Fitting a minibinder to the strand edge of a bacterial tyrosine kinase

An exposed strand on a protein poses a double chemical problem. Its backbone needs hydrogen-bond partners at the right spacing, while the side chains around it mix greasy patches with charged groups that are costly to strip of water. The target here, a non-specific protein-tyrosine kinase from Bacillales, offered such a site to an 81-residue minibinder.

The target sequence was: MSKSAKRRPVIAHSHPKSPVSESYRTLRTNIQFSSVDRLCKTLMVTSSSPMEGKSTTINNLAVVYAQSNKKVLLIDADLRKPTAHHTFHLSNRYGLTDMLTSQCTLDMAVKVTDIPNLEVMTSGSIPPNPSEILASQKMTGLLEELQQRYDIVLLDTPPVLAVSDAQIIATKCDGVILVVDSGKVKRDLVQKAKNSLEFVQANLLGVVLNRIARPSGNAYYYYGNE

The starting binder was: MATRKLTDGEVEFSPATPEGFRAFLNENDEVNEAYAAAARLARAGNEVREVVLTPEGAILHIRRPDGSLAEYFERFGPRPQ

The predicted pose of the binder on its target:
């Protein structure tokens, strides 16, 4: 059964003194410098395509914000391929979908983690119409309410070139971060993702280069980048 | 620009200004070229132990099939506009 366990620890929590964790603390600082206003209350991540490390990036960013004594809510808004309940070992019975369809209270959708100052709203039920639910006025109202309860709200969203969900959420957030898997993603695809976000007038704060090289045996299995 | 080691899991931020995005795209190209060089060395039977980026290219520290250690240098190509 060892092959079924694939969840990665959140490095900023498990190894807070590591260079990886330090790079996430630097990322937190750089985001603050890149904000148009002094308080970016809602911040989302997306990527151009699947498997670019967007969830790892936002999970670690959530931890480093919480470690700086900020009250943090992490929302799994990837309603199509949710992961936060696996990462944080939480129930996914109630979450964002159930809030947006009036099937639960906020207290049911938000879970306390073992990480101080960090709470998580999981995705919940997988809806048949994710983009319509995310586009709703109820989503807008929820984010406005959550901004009053937390110092920062972080959202994990689907890849922006795969589905419209990320563009929709981007119109409702104070800032957007585009995550790119270094060594895999060509500049044309990065440009297409950037253009897609600019098309909806999202406040793109910047781009994150993720998964800087592993010279281990895994490197030889990236031939698809050629 | 500074010499630096490529380390698994580290992140780097580039602001969404024209200059920041251009620097990001150029660095992403450099990483892609370094990975391509690593893949070629691995296909030849070497173990790639470490990759170091410099302004001119990537230094790859390898172990050859006979167990000896070596360095390989991959010069970066020209950057598109």
């Amino acid at each position: 059964m060892s092959k079924s366990a694939k969840r990665r620890p959140v490095i900023a929590h498990s190894h807070p003194k590591s260079p990886v964790s330090e790079s996430y603390r630097t990322l937190r600082t750089n985001i603050q410098f890149s904000s148009v206003d002094r308080l970016c209350k809602t911040l989302m991540v997306t990527s151009s395509s699947p498997m670019e490390g967007k969830s790892t990036t936002i999970n670690n960013l959530a931890v480093v914000y919480a470690q700086s004594n900020k009250k943090v809510l992490l929302i799994d808004a990837d309603l199509r391929k949710p992961t936060a309940h696996h990462t944080f070992h939480l129930s996914n019975r109630y979450g964002l979908t159930d809030m947006l369809t009036s099937q639960c209270t906020l207290d049911m959708a938000v879970k306390v983690t073992d990480i101080p100052n960090l709470e998580v709203m999981t995705s919940g039920s997988i809806p048949p119409n994710p983009s319509e639910i995310l586009a709703s006025q109820k989503m807008t109202g929820l984010l406005e309410e959550l901004q009053q309860r937390y110092d920062i709200v972080l959202l994990d969203t689907p890849p922006v070139l795969a589905v419209s969900d990320a563009q929709i959420i981007a119109t409702k957030c104070d800032g957007v971060i585009l995550v790119v898997d270094s060594g895999k993603v060509k500049r044309d695809l990065v440009q297409k993702a950037k253009n897609s976000l600019e098309f909806v007038q999202a406040n793109l704060l910047g781009v994150v280069l993720n998964r800087i090289a592993r010279p281990s045996g895994n490197a030889y299995y990236y031939y698809g980048n050629e | 620009m500074a010499t630096r080691k490529l380390t698994d899991g580290e992140v780097e931020f580039s602001p969404a200004t024209p200059e920041g995005f251009r620097a990001f795209l150029n660095e992403n190209d450099e990483v892609n070229e370094a990975y391509a060089a690593a893949a070629r060395l691995a296909r030849a039977g070497n173990e790639v132990r470490e990759v170091v980026l410099t302004p001119e290219g990537a230094i790859l520290h390898i172990r050859r099939p006979d167990g000896s250690l070596a360095e390989y240098f991959e010069r970066f190509g020209p950057r598109p506009q």

Nothing was measured at the bench; all structures and outcomes came from computational prediction. Each step was compared with the reference, the best design up to that point. In the starting model, the binder's first strand paired with the target's strand around Val207 and Leu209, and its first helix lay alongside.

The first step put tryptophan in place of Phe24 and leucine in place of Glu50. Applied to this binder, the pair was predicted to be highly detrimental to binding. Phe24, on the helix, had nestled against the target's Val180, Val190, Val207 and Leu209, whereas Glu50, on the second strand, had no lasting partner. The variant could not be placed reliably on the target. The larger indole may have overfilled that pocket, although the leucine could also have contributed.

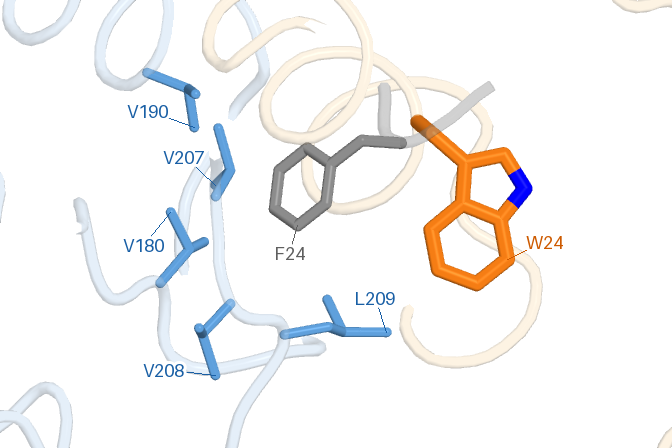
Tryptophan in place of Phe24, overlaid on the earlier pose near the target's Val180, Val190, Val207 and Leu209, with the old side chain gray, the new one orange and target residues blue. Dashes in these pictures mark polar contacts in a single prediction; some don't hold up in repeat predictions, and the text doesn't count them.

With threonine in place of Ser14, the modelled hold of the binder on the target was essentially unchanged. Both residues made the same backbone hydrogen bond from the first strand to the target's Val207. That bond does not involve the side chain, which probably explains why the extra methyl mattered little.

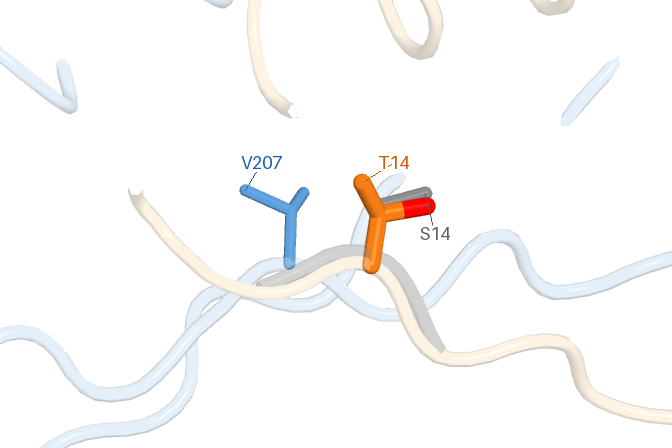
Threonine in place of Ser14, beside the target's Val207.

Next came serine in place of Phe13 and leucine in place of Phe24. For this binder, the combination hindered predicted binding. From the first strand, Phe13 had covered a largely hydrophobic patch including the target's Leu27, Ile31, Ile177 and Leu205. Serine instead hydrogen-bonded to the target's Asn30 and touched Val208. Leu24 kept the target's Val207 and Leu209 but no longer reached Val180 or Val190, and the binder shifted. Losing buried nonpolar surface was the likely cost, though its division between the edits was unknown.

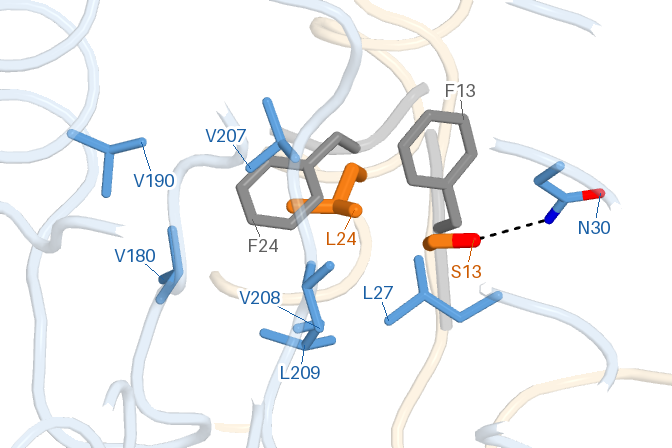
Serine in place of Phe13 and leucine in place of Phe24, with the target's Leu27, Asn30, Val180, Val190 and Val207 to Leu209.

With isoleucine in place of Leu6 and asparagine in place of Glu47, the binder was expected to bind about as tightly. Leu6, in the opening loop, had rested on the target's Ile212, while isoleucine only grazed Arg211, Tyr221 and Tyr222. On the second strand, position 47 traded a faint touch on the target's Tyr220 for one on Gly217. These peripheral contacts apparently carried little weight.

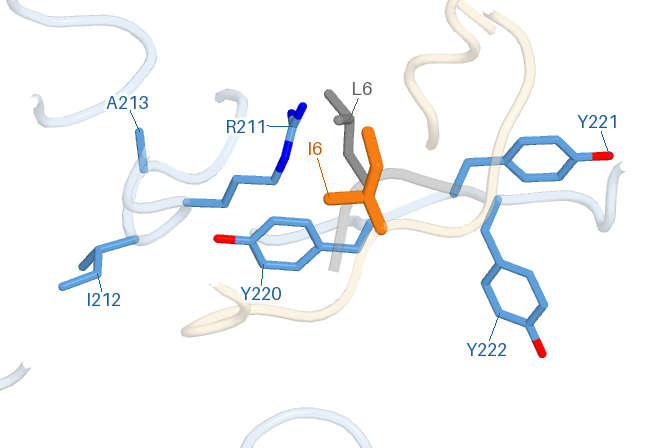
Isoleucine in place of Leu6, near the target's Arg211, Ile212, Tyr221 and Tyr222.

Tyrosine in place of Glu10, together with glutamine in place of Phe21, was predicted to be detrimental to binding. On the first strand, tyrosine kept the target's Pro19 and Ser23, lost Val20 and added a backbone bond to Arg211. On the helix, Phe21 had lain against the target's Val190, Gln191, Lys194 and Val207. Glutamine hydrogen-bonded to Gln191 and Lys194 but left both valines. Exposed polar bonds may have been poor payment for that packing, but neither edit was tested alone.

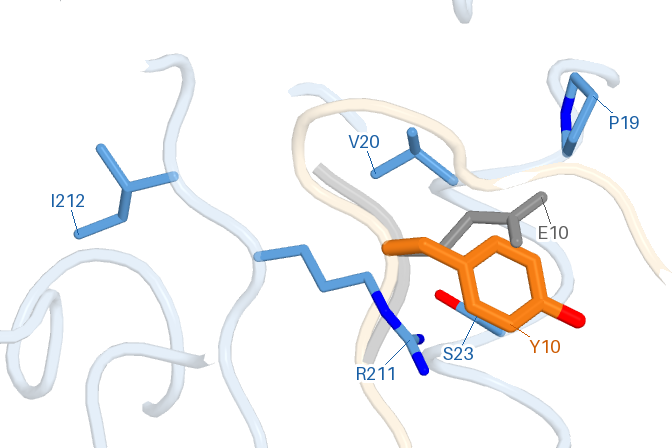
Tyrosine in place of Glu10, with the target's Pro19, Val20, Ser23 and Arg211.

With glycine in place of Ala42, the computed hold on the target stayed about the same. Removing this helix methyl ended a contact with the target's Tyr220, while elsewhere the binder's Glu10 gained a salt bridge to the target's Arg211. The lost contact seemed dispensable.

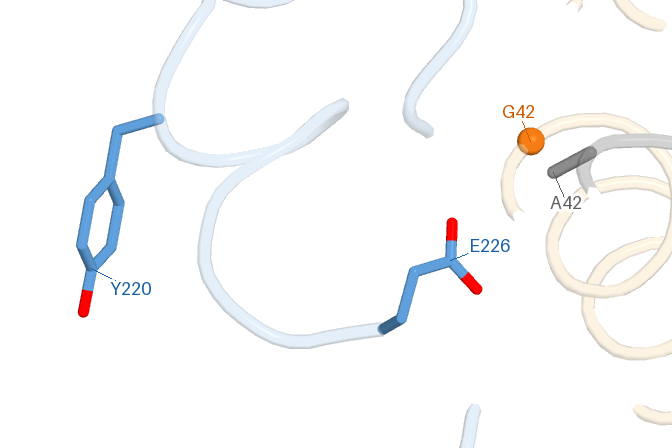
Glycine in place of Ala42, near the target's Tyr220 and Glu226.

For this binder, glutamate in place of Ala16 severely hindered predicted binding. In the loop after the first strand, alanine had sat against the target's Leu204 and made a backbone bond to Leu205. With glutamate, no dependable arrangement of the complex emerged. A longer, charged side chain plausibly could neither fit this close, nonpolar spot nor stay hydrated there.

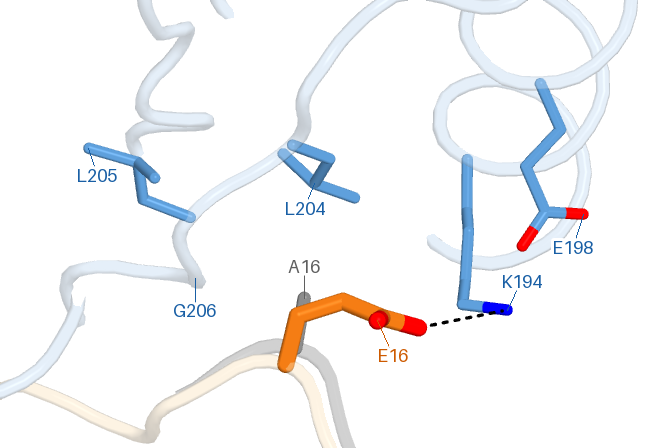
Glutamate in place of Ala16, near the target's Lys194, Glu198, Leu204 and Leu205.

With lysine in place of Glu50, the binder was expected to bind just about as tightly. Unlike glutamate, lysine reached the target's Tyr222, and the binder's Arg4 and Lys5 also engaged the target's tyrosine-rich tail. Such a tail may be too mobile to repay new contacts. The starting design remained the reference.

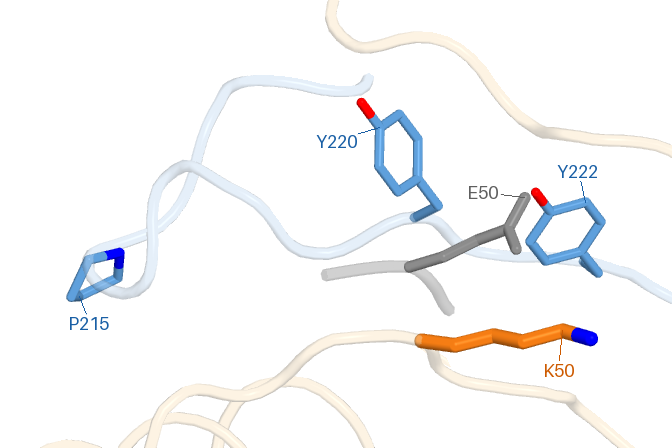
Lysine in place of Glu50, with the target's Pro215, Tyr220 and Tyr222.

Valine in place of Thr7, along with glycine in place of Ala39, was predicted to be beneficial for binding. In the opening loop, threonine had brushed the target's Ile212, and valine brushed Pro19, Val20 and Arg211. Helix position 39 had no stable partner either way. A salt bridge from the binder's Glu10 to the target's Arg211 appeared, but it had also appeared in neutral steps, so the contacts did not explain the gain. Both edits entered the new reference.

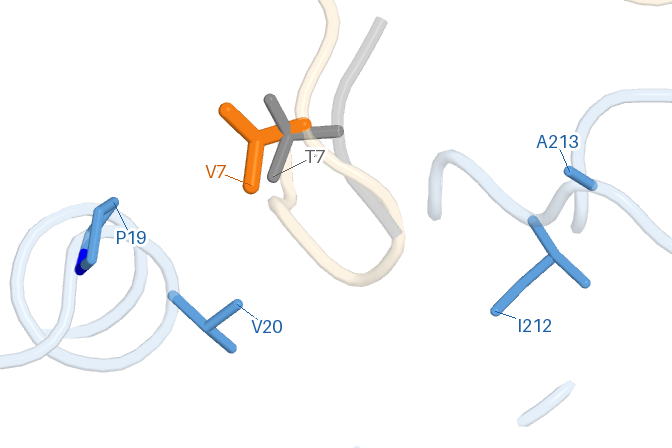
Valine in place of Thr7, near the target's Pro19, Val20, Ile212 and Ala213.

With valine in place of Leu6 and aspartate in place of Glu12, the modelled hold loosened. Leu6 now leaned on the target's Arg211, which the shorter valine scarcely reached. On the first strand, aspartate preserved both the backbone bond to the target's Leu209 and the salt bridge to Arg211. The binder's Tyr35 lost the target's Ile212 and Ala213. Shortening both side chains may have unsettled this corner even with the charge pair intact.

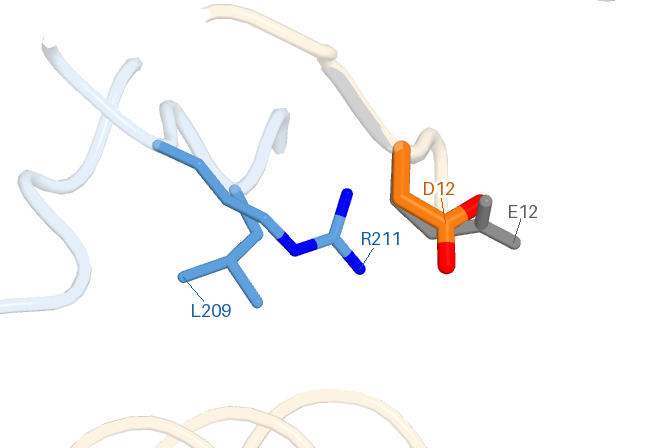
Aspartate in place of Glu12, with the target's Leu209 and Arg211.

The following step placed asparagine in place of Glu10 and leucine in place of Val48. For this binder, they hindered predicted binding. Asparagine kept the target's Ser23 and the backbone bond to Arg211, but gave up the salt bridge and the packing on Pro19 and Val20. On the second strand, leucine lost valine's marginal touch on the target's Tyr223. Position 10 changed more visibly, although that did not establish it as the cause.

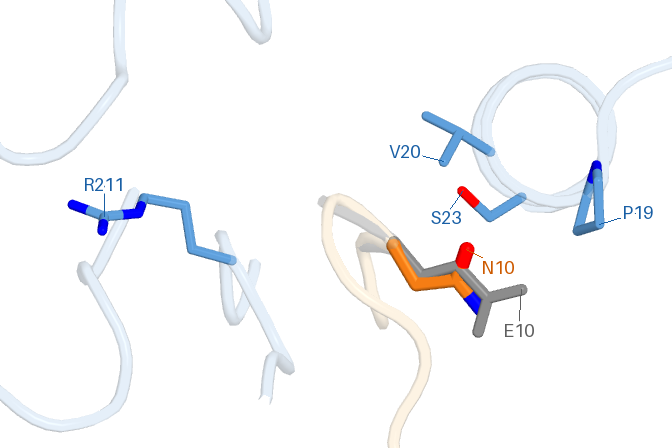
Asparagine in place of Glu10, with the target's Pro19, Val20, Ser23 and Arg211.

With phenylalanine in place of Glu12 and glycine in place of Ala36, the binder was expected to bind less tightly. The backbone bond to the target's Leu209 survived, but an uncharged ring could not keep the salt bridge to Arg211. Position 36 had no consistent target contact before or after, though glycine can weaken a helix. Either effect could have been responsible.

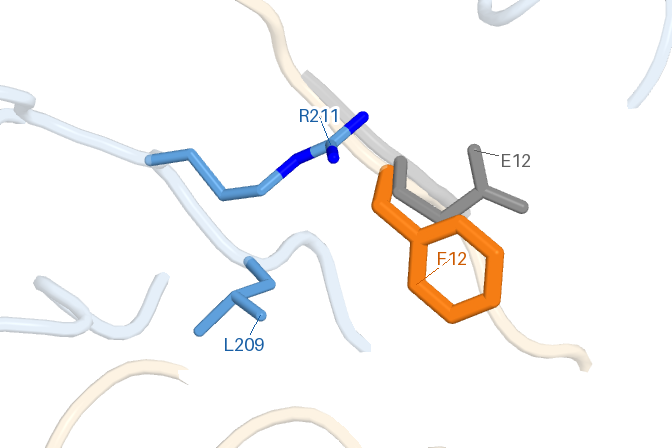
Phenylalanine in place of Glu12, with the target's Leu209 and Arg211.

Leucine in place of Asn28, combined with glutamate in place of Leu69, was predicted to be beneficial for binding. From the helix, asparagine had hydrogen-bonded to the backbone of the target's Gly183 and touched Leu209. Leucine settled against Val180 and Ser182 instead, and the binder's Asn32 gained a bond to the backbone of the target's Val185. Position 69, on the fourth strand, stayed out of the interface. Extending the nonpolar patch beside the binder's Phe24 was an attractive explanation, but not an isolated one. Both edits were carried into the reference.

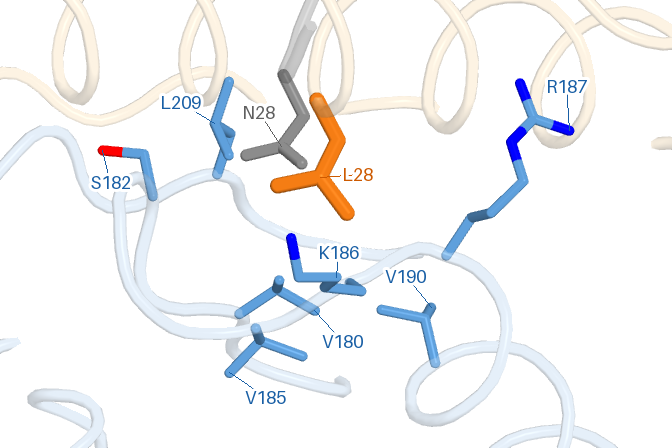
Leucine in place of Asn28, with the target's Val180, Ser182, Val185 and Leu209.

With glutamine in place of Asn32 and alanine in place of Gly39, the predicted hold was much as before. The longer helix amide still bonded to the backbone of the target's Val185 and exchanged Gly183 for Ser182, while alanine just skimmed Ser216. That target loop seemed able to accept either amide. Neither edit was kept.

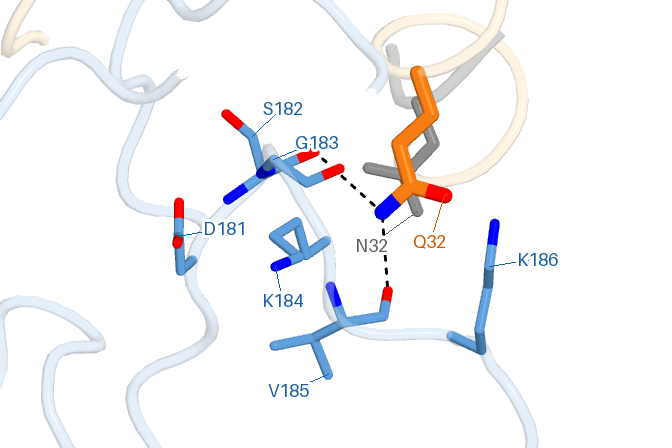
Glutamine in place of Asn32, beside the target's loop from Ser182 to Lys186.

For this binder, leucine in place of Tyr35 helped predicted binding. Tyrosine had pressed from the helix against the target's Ser182, Gly183 and Ala213. Leucine retained Ser182 and Ala213, and the binder's Leu6 now reached Ala213 too. A compact side chain probably fitted better between these target loops. The gain came despite the loss of the binder's Glu10 salt bridge, and this design became the reference.

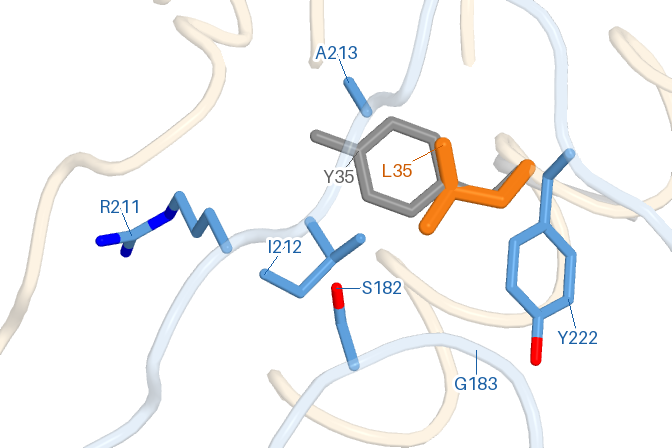
Leucine in place of Tyr35, with the target's Ser182, Gly183 and Ala213.

With tyrosine in place of Leu35 and alanine in place of Arg43, the binder was expected to bind less tightly. The restored ring touched the target's Ser182 but not Ala213, which the binder's Leu6 also lost. Further along the helix, alanine dropped arginine's glancing contact with the target's Tyr221. The previous step made the tyrosine the likelier cause, without excluding the alanine.

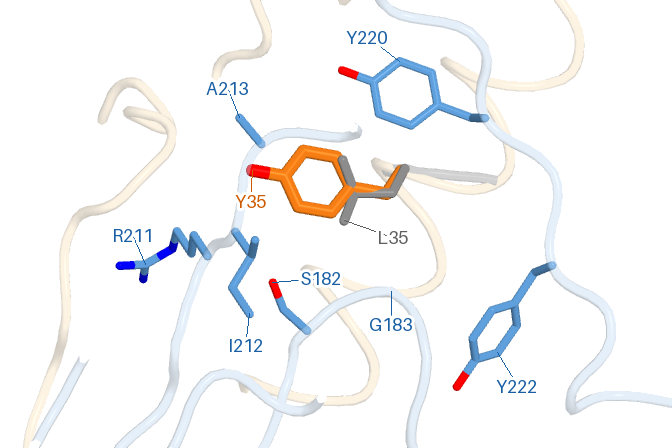
Tyrosine in place of Leu35, with the target's Ser182, Gly183 and Ala213.

Applied to this binder, tryptophan in place of Leu35 was predicted to be detrimental to binding. The indole lay against the target's Ile212 and Ala213 but left Ser182. The binder's Leu6 again lost the target's Ala213, and its Asn32 stopped packing on Gly183. As with tyrosine, a bulky ring appeared to disturb its neighbours.

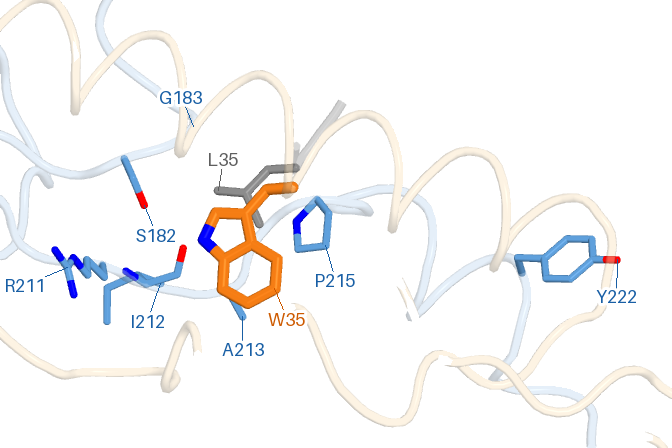
Tryptophan in place of Leu35, with the target's Ser182, Gly183, Ile212 and Ala213.

The best design overall therefore differed from the start by Val7, Leu28, Leu35, Gly39 and Glu69. Its predicted binding was far better than the starting binder's, and its interface was modelled with confidence.

Its sequence was: MATRKLVDGEVEFSPATPEGFRAFLNELDEVNEALAAAGRLARAGNEVREVVLTPEGAILHIRRPDGSEAEYFERFGPRPQ

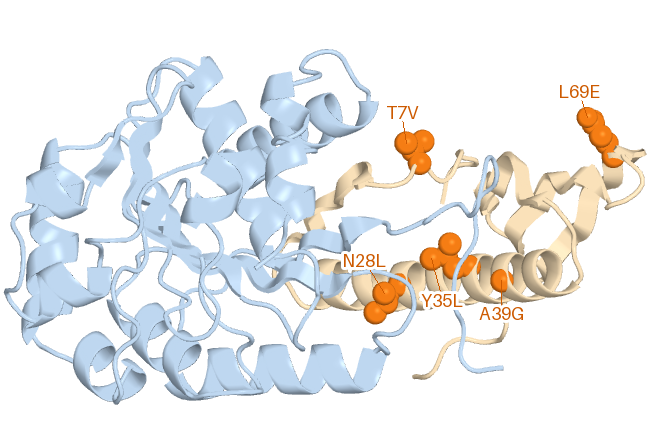
The final complex, with the target pale blue, the binder pale orange and the side chains that differ from the start as orange spheres.

What the predictions favored was a binder strand paired through its backbone, at positions 10, 12 and 14, with the target's Arg211, Leu209 and Val207. Around it, the binder's Val11, Phe13, Phe21 and Phe24 covered largely nonpolar target surface, and small Ala16 fitted against the target's Leu204. On the helix, the predictions preferred leucine at 35 and, less certainly, at 28. Polar groups served at the rim, with the binder's Glu12 and Glu27 facing the target's Arg211, Asp29 facing Arg187, and an amide at 32 meeting the target's loop backbone.

The clearest things to avoid were glutamate at 16 and large rings at 35. Paired edits also argued, more tentatively, against replacing the phenylalanines or the glutamates at 10 and 12. New contacts with the target's tyrosine-rich tail brought no clear predicted benefit.